Side-chain requirements for a minibinder against a DUF5680 domain-containing protein

A surface that mixes hydrophobic side chains with charges and exposed backbone poses a double problem: a binder must cover the nonpolar patches while compensating the polar groups from which it strips water. The site considered here, on a DUF5680 domain-containing protein from a Candidatus Saccharibacteria bacterium, was of this kind, comprising strands, glycine-containing loops and a flanking helix. The binder was a 63-residue design with two helices. All structures and binding changes came from a model that predicts and rates each variant's interface, and none was measured.

Target sequence: MKVELNLEELRVFLNKADKPHADGTAKIVREPDGSSSISFADGNWKMHDNFFGGEPYGGRQVVYFKNQPVWLFVYYGQITDKSLDVHPIYNFLRKSLQQAPVNGFSRGPASYRDGSLEYRNQATGSLESFKGREVILSNDTQVYWAEYMGGLVDIHARGEY

Starting binder: GKAELEAELVSLQEQLAEAVESFQELKEESGGDPPYYQAMRLEIRIDYLRKNIERVKRELEAA

Predicted starting complex, target first:
Amino acid sequence: MKVELNLEELRVFLNKADKPHADGTAKIVREPDGSSSISFADGNWKMHDNFFGGEPYGGRQVVYFKNQPVWLFVYYGQITDKSLDVHPIYNFLRKSLQQAPVNGFSRGPASYRDGSLEYRNQATGSLESFKGREVILSNDTQVYWAEYMGGLVDIHARGEY
Amino acid sequence: GKAELEAELVSLQEQLAEAVESFQELKEESGGDPPYYQAMRLEIRIDYLRKNIERVKRELEAA
């Protein structure tokens, strides 16, 4: 099936999916396999994000247009020293991820600092094809990293290849 | 208008209650050591819901 895709609409949808919405459909569901999932829909757009963990963690998000999968985002992250207290690091990650830009594929801001903790994120590419790496430094020593990548899928079938 | 804001507030409050319940269930299932990333994702949603509830309450006070 041939699906024409509007990248600006995708970007807008992704930003909506990252925020709570009054329609009440986006919630986190515990799955029988030990993962959690988030689903969100707005018009012709749908997303499903499924992730495992804890520490370490990993998952993936798929976006659908008119019920066809069109976009993918995969990720994996971990704390680099098993002796560290994980709670302050994940608490800081939570704050950092909430500062993300509106480009749709960066997990967080280029940088964000709170005391001795610093978040850094470097993403390259575009909504069509991207990759990125984020780290957290504690007093200039890396204590966490995550990597992510994604982009359009199945573009050959849409005649875009 | 006021009626639209009141409906939004009710919807946000219902979503917050559901998110908080999900967080409590995750902690109970985990025996006090929840899966940290899963817990963080719920906390992000709770943060956004609380922020938006306060926004709507302020807008209602101004209406």

The binder's second helix, from Tyr36 to Tyr48, supplied most of the starting interface, while its first helix ran past target Ala22 to Arg30. In each round a script mutated the best binder so far, here called the template.

1. Arg41→Gln was predicted to be neutral. This second-helix arginine had formed a salt bridge with target Asp49 and rested against target Phe51. Glutamine kept only the latter contact, while binder Tyr37 gained a hydrogen bond to target Arg107, suggesting that the salt bridge was dispensable or its loss offset. The starting design remained the template.

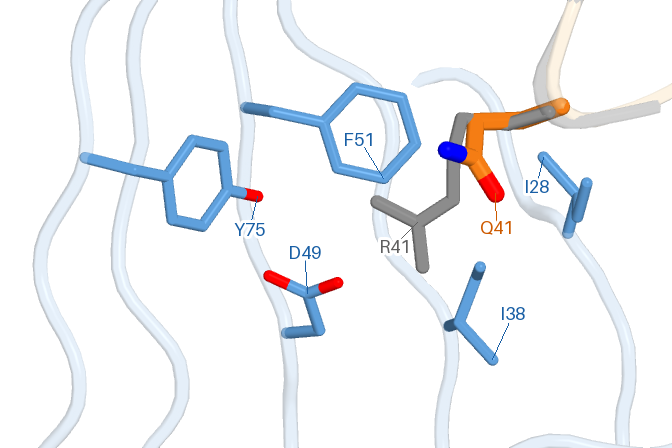
Arg41→Gln, with the old side chain gray, the new one orange, and target residues including Asp49 and Phe51 blue. These views use one predicted model apiece and draw its polar contacts as dashes; a bond that most other predictions lack is treated as absent in the text.

2. Met40→Trp/Arg41→Tyr/Asn52→Ala came out behind in the prediction. Tryptophan exchanged target Leu93 for Tyr90, and tyrosine traded the salt bridge for packing against target His21, Ile28 and Ile38. Binder position 52 had no steady partner before or after. Binder Asp47 lost its salt bridge to target Arg94, and binder Tyr37 left target Tyr90, so the added bulk may have unsettled neighbouring contacts.

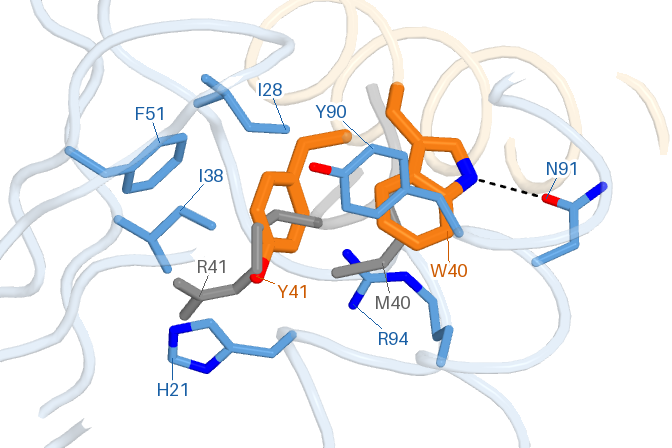
Arg41→Tyr and Met40→Trp near target Ile38, Phe51, Tyr90 and Arg94.

3. Arg41→Leu/Ile44→Gln/Asp47→Glu was predicted to bind far more weakly. The original residues had provided salt bridges to target Asp49 and Arg94, along with packing against target Phe51 and Arg94. The variant could not be placed reliably on the target, leaving no new contacts to interpret.

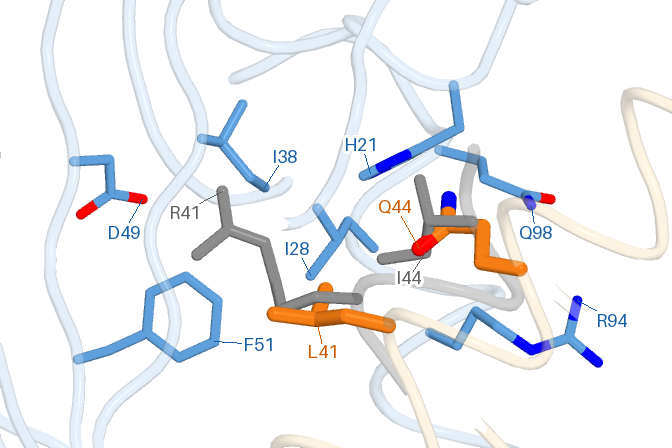
Arg41→Leu and Ile44→Gln with target Asp49, Phe51 and Arg94.

4. Ser11→Glu/Met40→Val/Ile44→Thr was expected to hurt severely. The first-helix serine had hydrogen-bonded to the backbone of target Ala22, and the two hydrophobic residues had together covered target Leu93 and Arg94. Smaller side chains might cover that helix poorly, but the binding geometry was too uncertain to confirm this.

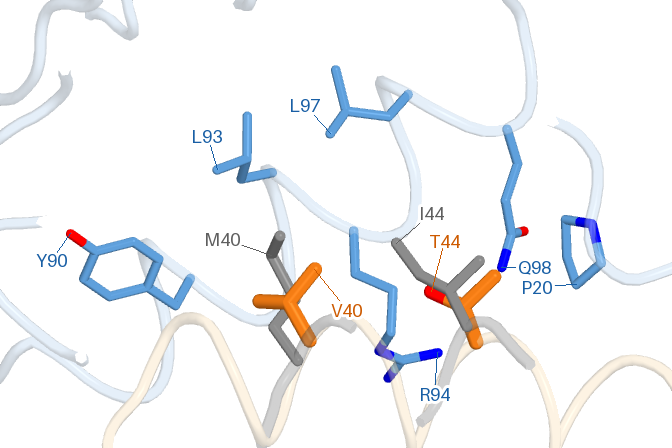
Met40→Val and Ile44→Thr with target Tyr90, Leu93 and Arg94.

5. With Arg41→His, predicted binding was weaker. The ring lay against target Ile38 and Phe51 without the salt bridge, and binder Tyr37 gained target Arg107 but lost target Tyr90. Since glutamine had given up the same bridge harmlessly, the disturbance of Tyr37 was the likelier cost.

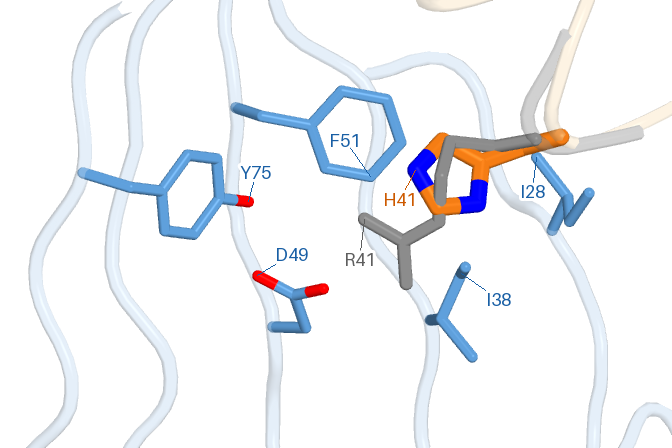
Arg41→His beside target Ile38, Asp49 and Phe51.

6. Leu26→Ile/Arg41→Met/Arg45→Ala was predicted to be deleterious. Isoleucine only grazed target Arg30, against which leucine had packed, and methionine retained target Phe51 without the salt bridge. Alanine gave up target Lys27 and scarcely reached target Pro20. Binder Gln38 also lost contacts with target Gly34, Ser36 and Phe51, suggesting a general loosening attributable to no single mutation.

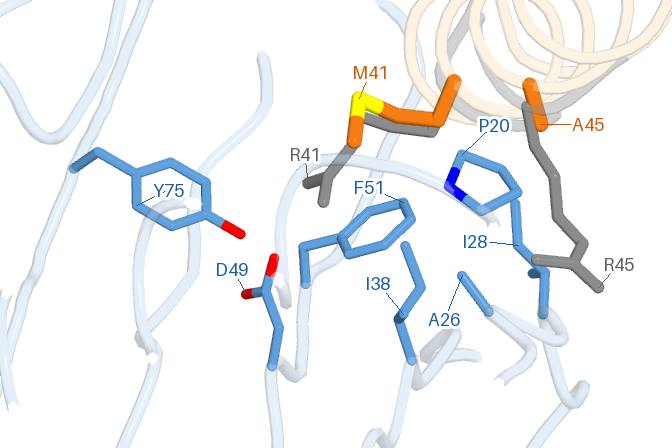
Arg41→Met and Arg45→Ala near target Pro20, Asp49 and Phe51.

7. Gln38→Asn left predicted binding about the same. Near the start of the second helix, the shorter amide lost glutamine's packing and its hydrogen bonds to target Arg30 and Gly34, but still bonded to target Ser36 and the Gly53 backbone. These bonds, perhaps with a new salt bridge from binder Glu43 to target Arg94, apparently sufficed.

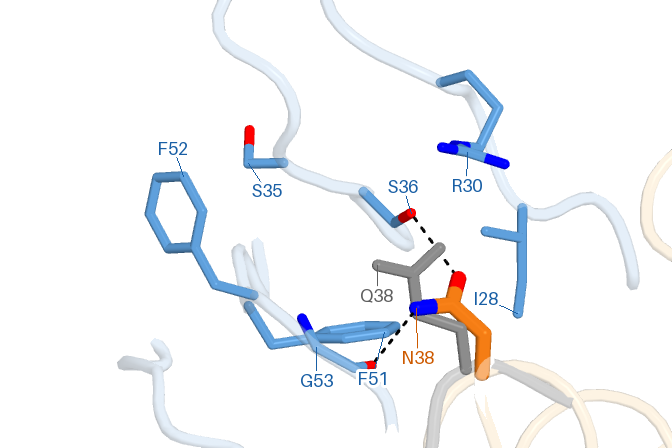
Gln38→Asn among target Arg30, Ser36 and Gly53.

8. Arg41→Tyr alone was predicted to bind more weakly. Like histidine, tyrosine lay on target Ile38 and Phe51, forfeited target Asp49, and was accompanied by the separation of binder Tyr37 from target Tyr90. The repetition suggested that a ring here, without other changes, interfered with the seating of Tyr37 one helical turn away.

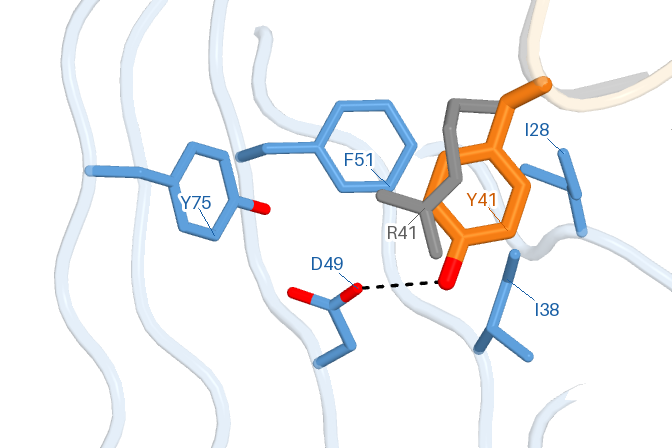
Arg41→Tyr beside target Ile38, Asp49 and Phe51.

9. Ser11→Glu/Met40→Arg/Arg41→Val fell far behind in the prediction, and no dependable arrangement of the complex emerged. The mutations altered the hydrogen-bond partner of target Ala22 and removed the charge paired with target Asp49. A positive charge in place of methionine might also have been repelled by target Arg94, although this remained conjecture.

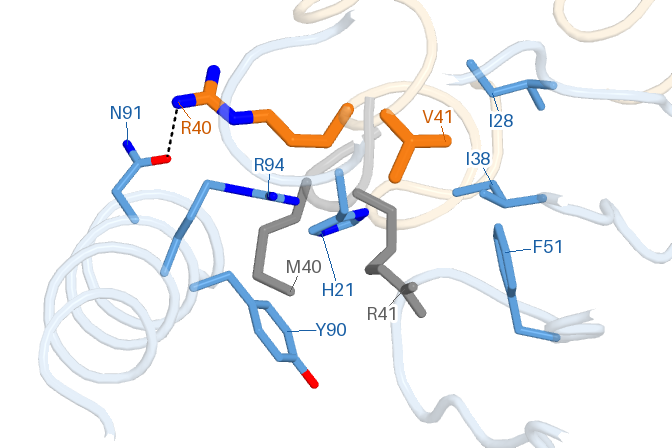
Arg41→Val and Met40→Arg with target Phe51, Tyr90 and Arg94.

10. Tyr36→Ala/Arg41→Phe/Leu42→Phe came out level in the prediction. Alanine lost target Val86, and binder Phe41 exchanged the salt bridge for contact with target Ile38. Binder Phe42 kept target Ile28 and extended to Arg30, which also gained a salt bridge from binder Glu25. Gains and losses may have cancelled, and the template was still the starting design.

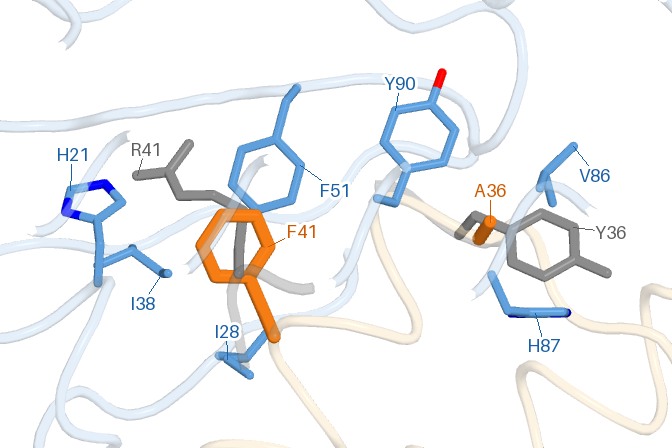
Tyr36→Ala and Arg41→Phe near target Phe51, Val86 and Tyr90.

11. Leu42→Trp was predicted to bind more tightly. Leucine had touched only target Ile28, whereas tryptophan stretched along the target strand over Ile28, Val29 and Arg30 and hydrogen-bonded to target Ser36. Binder Gln38 gained a bond to that serine's backbone, and binder Glu25 paired with target Arg30. The indole probably suited this mixed surface by combining a broad face with a hydrogen-bond donor. This variant became the template.

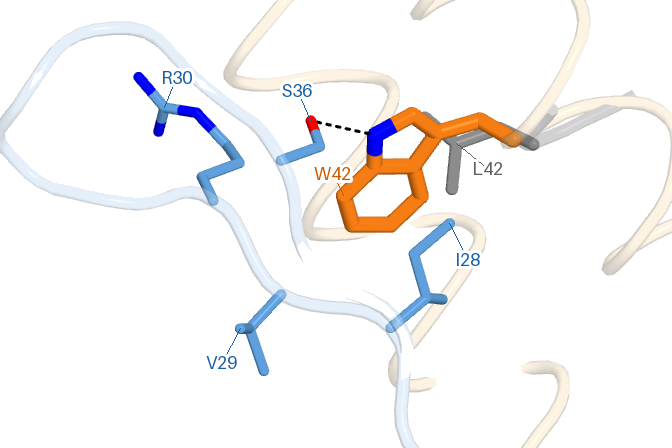
Leu42→Trp with target Ile28, Val29, Arg30 and Ser36.

12. Tyr36→Pro/Glu43→Asp/Ile44→Arg was expected to hurt relative to the new template. The binder shifted, with proline lying against target Tyr57, Tyr90 and Leu93 and abandoning tyrosine's contacts with target Gly54, Glu55, Val86 and His87. Aspartate kept the template's salt bridge to target Arg94, but position 44 left that residue for target Asp18 and Pro20. Binder Tyr37 lost target Phe51 and its backbone bond to target Gly54, plausibly part of the cost.

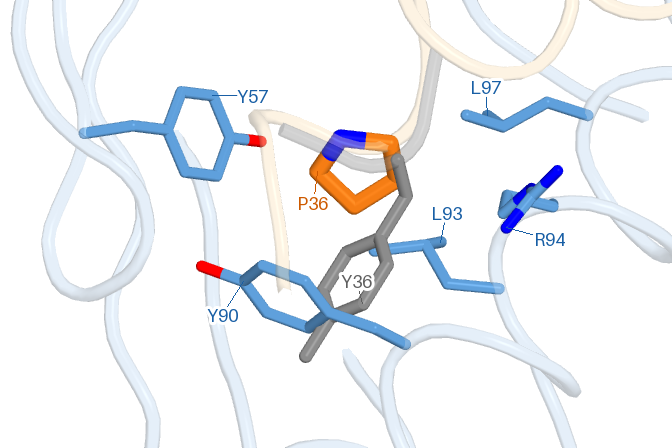
Tyr36→Pro near target Tyr57, Tyr90 and Leu93, with the old binder laid onto the new pose.

13. Glu29→Asp/Glu43→Asp/Arg45→Gln came out ahead in the prediction. On the first helix, Asp29 preserved the salt bridge to target Arg30, whereas binder Asp43 fell almost out of reach of target Arg94. Glutamine kept target Ile28 and exchanged target Pro20 and Ala26 for Ile38, while binder Tyr48 gained a hydrogen bond to the backbone of target Asp18. An uncharged residue may have suited the two isoleucines, but its effect was not isolated. All three mutations entered the template.

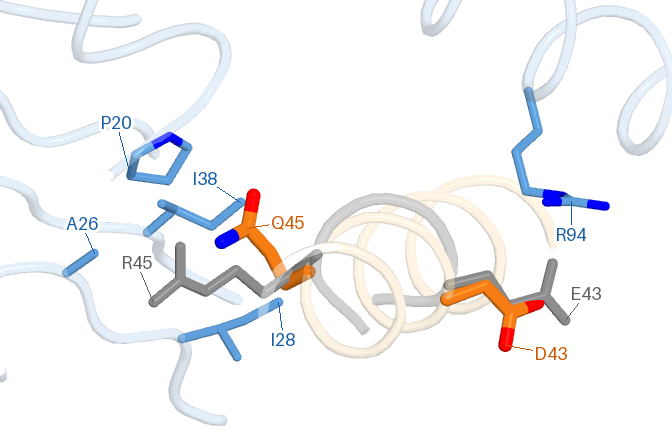
Arg45→Gln and Glu43→Asp near target Ile28, Ile38 and Arg94.

14. Arg41→Leu/Asp47→Glu/Arg55→Val was predicted to be strongly deleterious. Of the residues replaced, only Arg41 had been well engaged, with target Asp49 and Phe51; Asp47 now lacked a steady partner and Arg55 merely brushed target His21. As in round 3, which shared two of these mutations, the binder's position was uncertain and the cause unresolved.

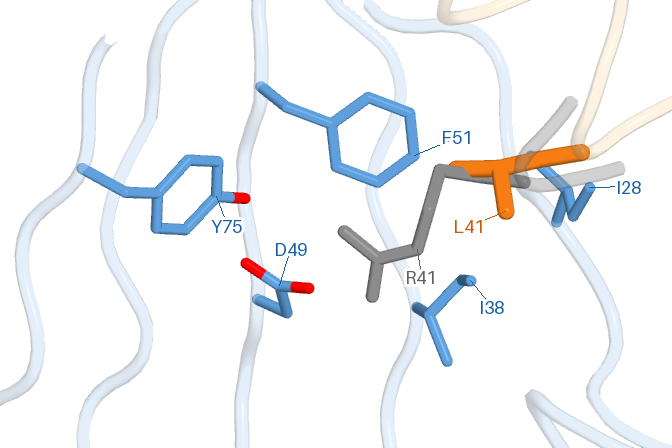
Arg41→Leu with target Ile38, Asp49 and Phe51.

15. Gln15→Arg made no clear difference to predicted binding. The first-helix glutamine had only skimmed the target around Ala22 to Ala26, whereas arginine hydrogen-bonded to the backbone of target Gly24 and Ala26 and leaned on target Thr25. The contacts did not explain the lack of benefit, and the mutation was not retained.

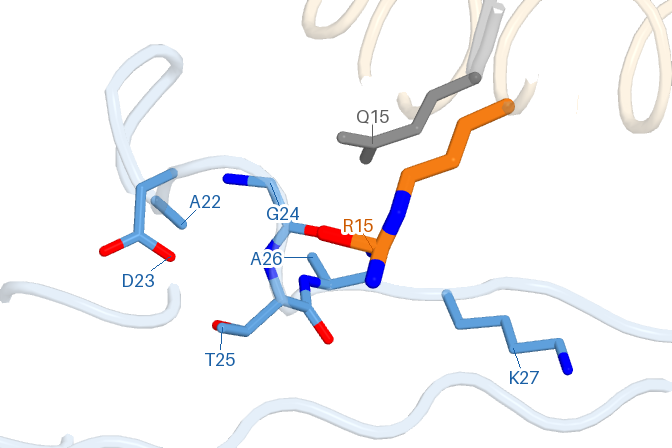
Gln15→Arg beside target Gly24, Thr25 and Ala26.

16. With Met40→Lys/Gln45→Phe/Asn52→Gly, predicted binding was much weaker. The binder moved, and lysine left methionine's place on the target helix to pair with target Asp49 and contact target Phe51 and Tyr75. Phenylalanine met target Tyr90 instead of the isoleucines, and glycine lost asparagine's hydrogen bond to the backbone of target Pro20. Binder Tyr36 and Tyr37 both shed contacts, which the new salt bridge apparently could not replace.

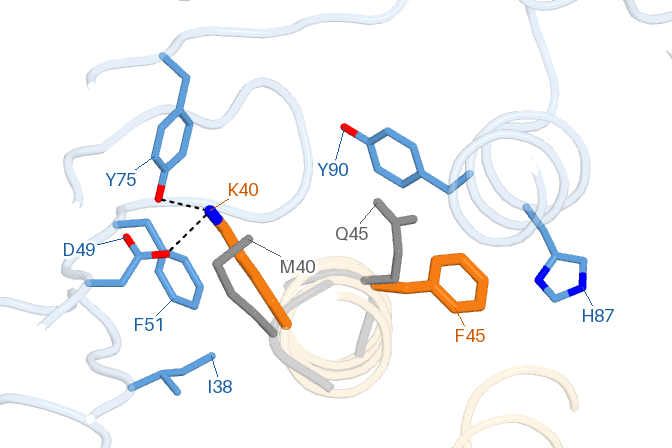
Met40→Lys and Gln45→Phe near target Asp49, Tyr75 and Tyr90, with the old binder laid onto the new pose.

17. Leu12→Val/Gln15→His/Asn52→Tyr was predicted to be neutral. Contacts gathered on target Ala22: valine still touched it, histidine bonded to its backbone, and tyrosine lay against it. Hydrogen bonds to the backbone of target Asp18 and Pro20 were lost, however, so the interface seemed merely redistributed. The template was unchanged.

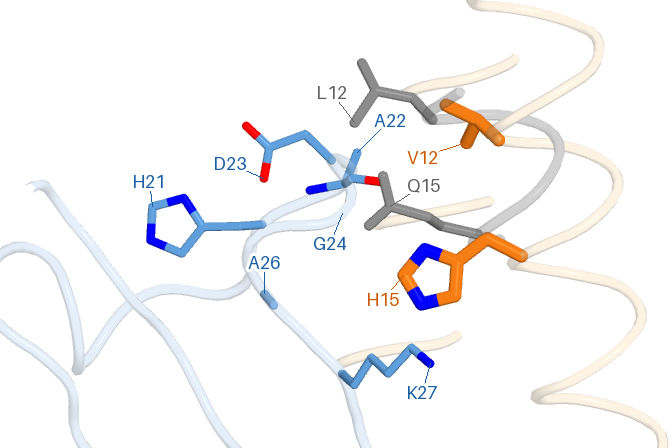
Gln15→His and Leu12→Val near target His21, Ala22 and Gly24.

18. Gln38→Arg was predicted to bind far more weakly. Arginine still lay against target Ser36, Phe51 and Gly53, but made none of glutamine's hydrogen bonds to target Gly34, Ser36 and Gly53. Given the earlier tolerance of asparagine, this position appeared to need a compact, neutral amide able to satisfy the polar groups it covered.

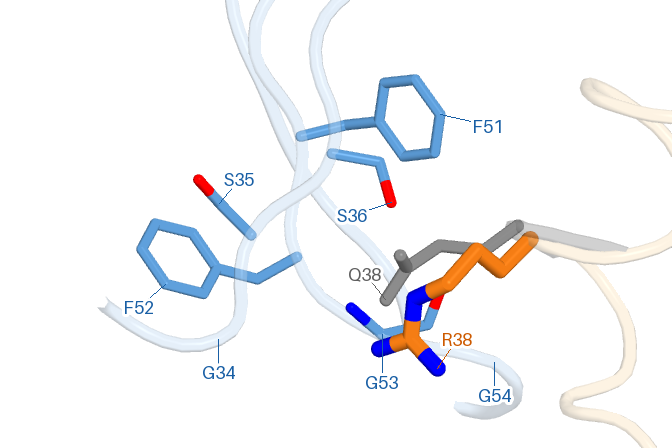
Gln38→Arg among target Gly34, Ser36, Phe51 and Gly53.

19. Arg41→Tyr/Ile44→Tyr/Gln45→Trp was expected neither to help nor to hurt. Binder Tyr41 traded the salt bridge for target Ile38, binder Tyr44 added target Pro20, and tryptophan spread beyond the isoleucines to target Pro20, Ala26 and Lys27. The wider packing may have offset both the cost of Tyr41 seen in round 8 and the loss of hydrogen bonds to target Asp18 and Pro20. The mutations were not adopted.

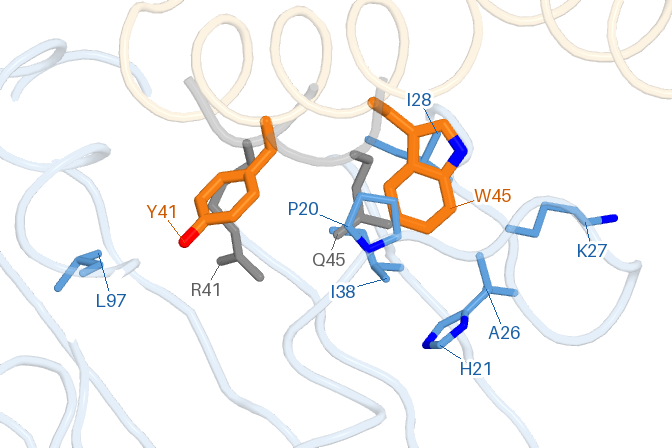
Gln45→Trp and Arg41→Tyr near target Pro20, Lys27, Ile28 and Ile38.

The best design overall was the template from round 13, carrying Glu29→Asp/Leu42→Trp/Glu43→Asp/Arg45→Gln. It was predicted to bind far more tightly than the starting design, and its interface was modelled with confidence.

Final binder: GKAELEAELVSLQEQLAEAVESFQELKEDSGGDPPYYQAMRWDIQIDYLRKNIERVKRELEAA

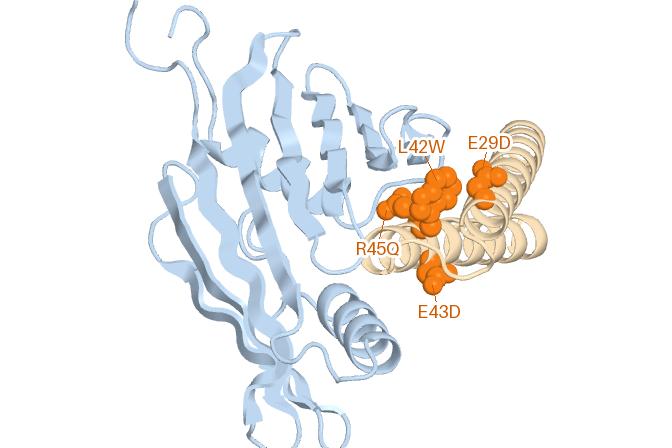
The final complex, with the target pale blue, the binder pale orange, and side chains that differ from the start shown as orange spheres.

The predictions favoured an interface carried by the binder's second helix. Tyr36 and Tyr37 provided aromatic surfaces between the target's Gly54 loop and Tyr90, with Tyr37 also reaching target Phe51, Tyr57 and Tyr75; Tyr37 itself was never mutated. Position 38 was best served by a neutral amide bonding to target Ser36 and nearby backbone, and position 42 by tryptophan along the target strand, the only predicted gain traced to one mutation. Hydrophobic binder residues at 40 and 44 covered the target helix around Arg94. Glutamine at 45, against target Ile28 and Ile38, was favoured together with aspartates at 29 and 43, the former pairing with target Arg30. Position 41 accepted the flexible, polar arginine or glutamine over target Phe51.

The predictions argued against arginine at binder position 38 and against histidine or tyrosine introduced alone at 41. Every variant that replaced Met40 or put leucine, valine or methionine at 41 also fell behind, as did the one with proline at 36, although each carried other mutations. Extra contacts with the target loop around Ala22 brought no predicted advantage. Overall, the modelled site favoured added packing that preserved the hydrogen bonds around it.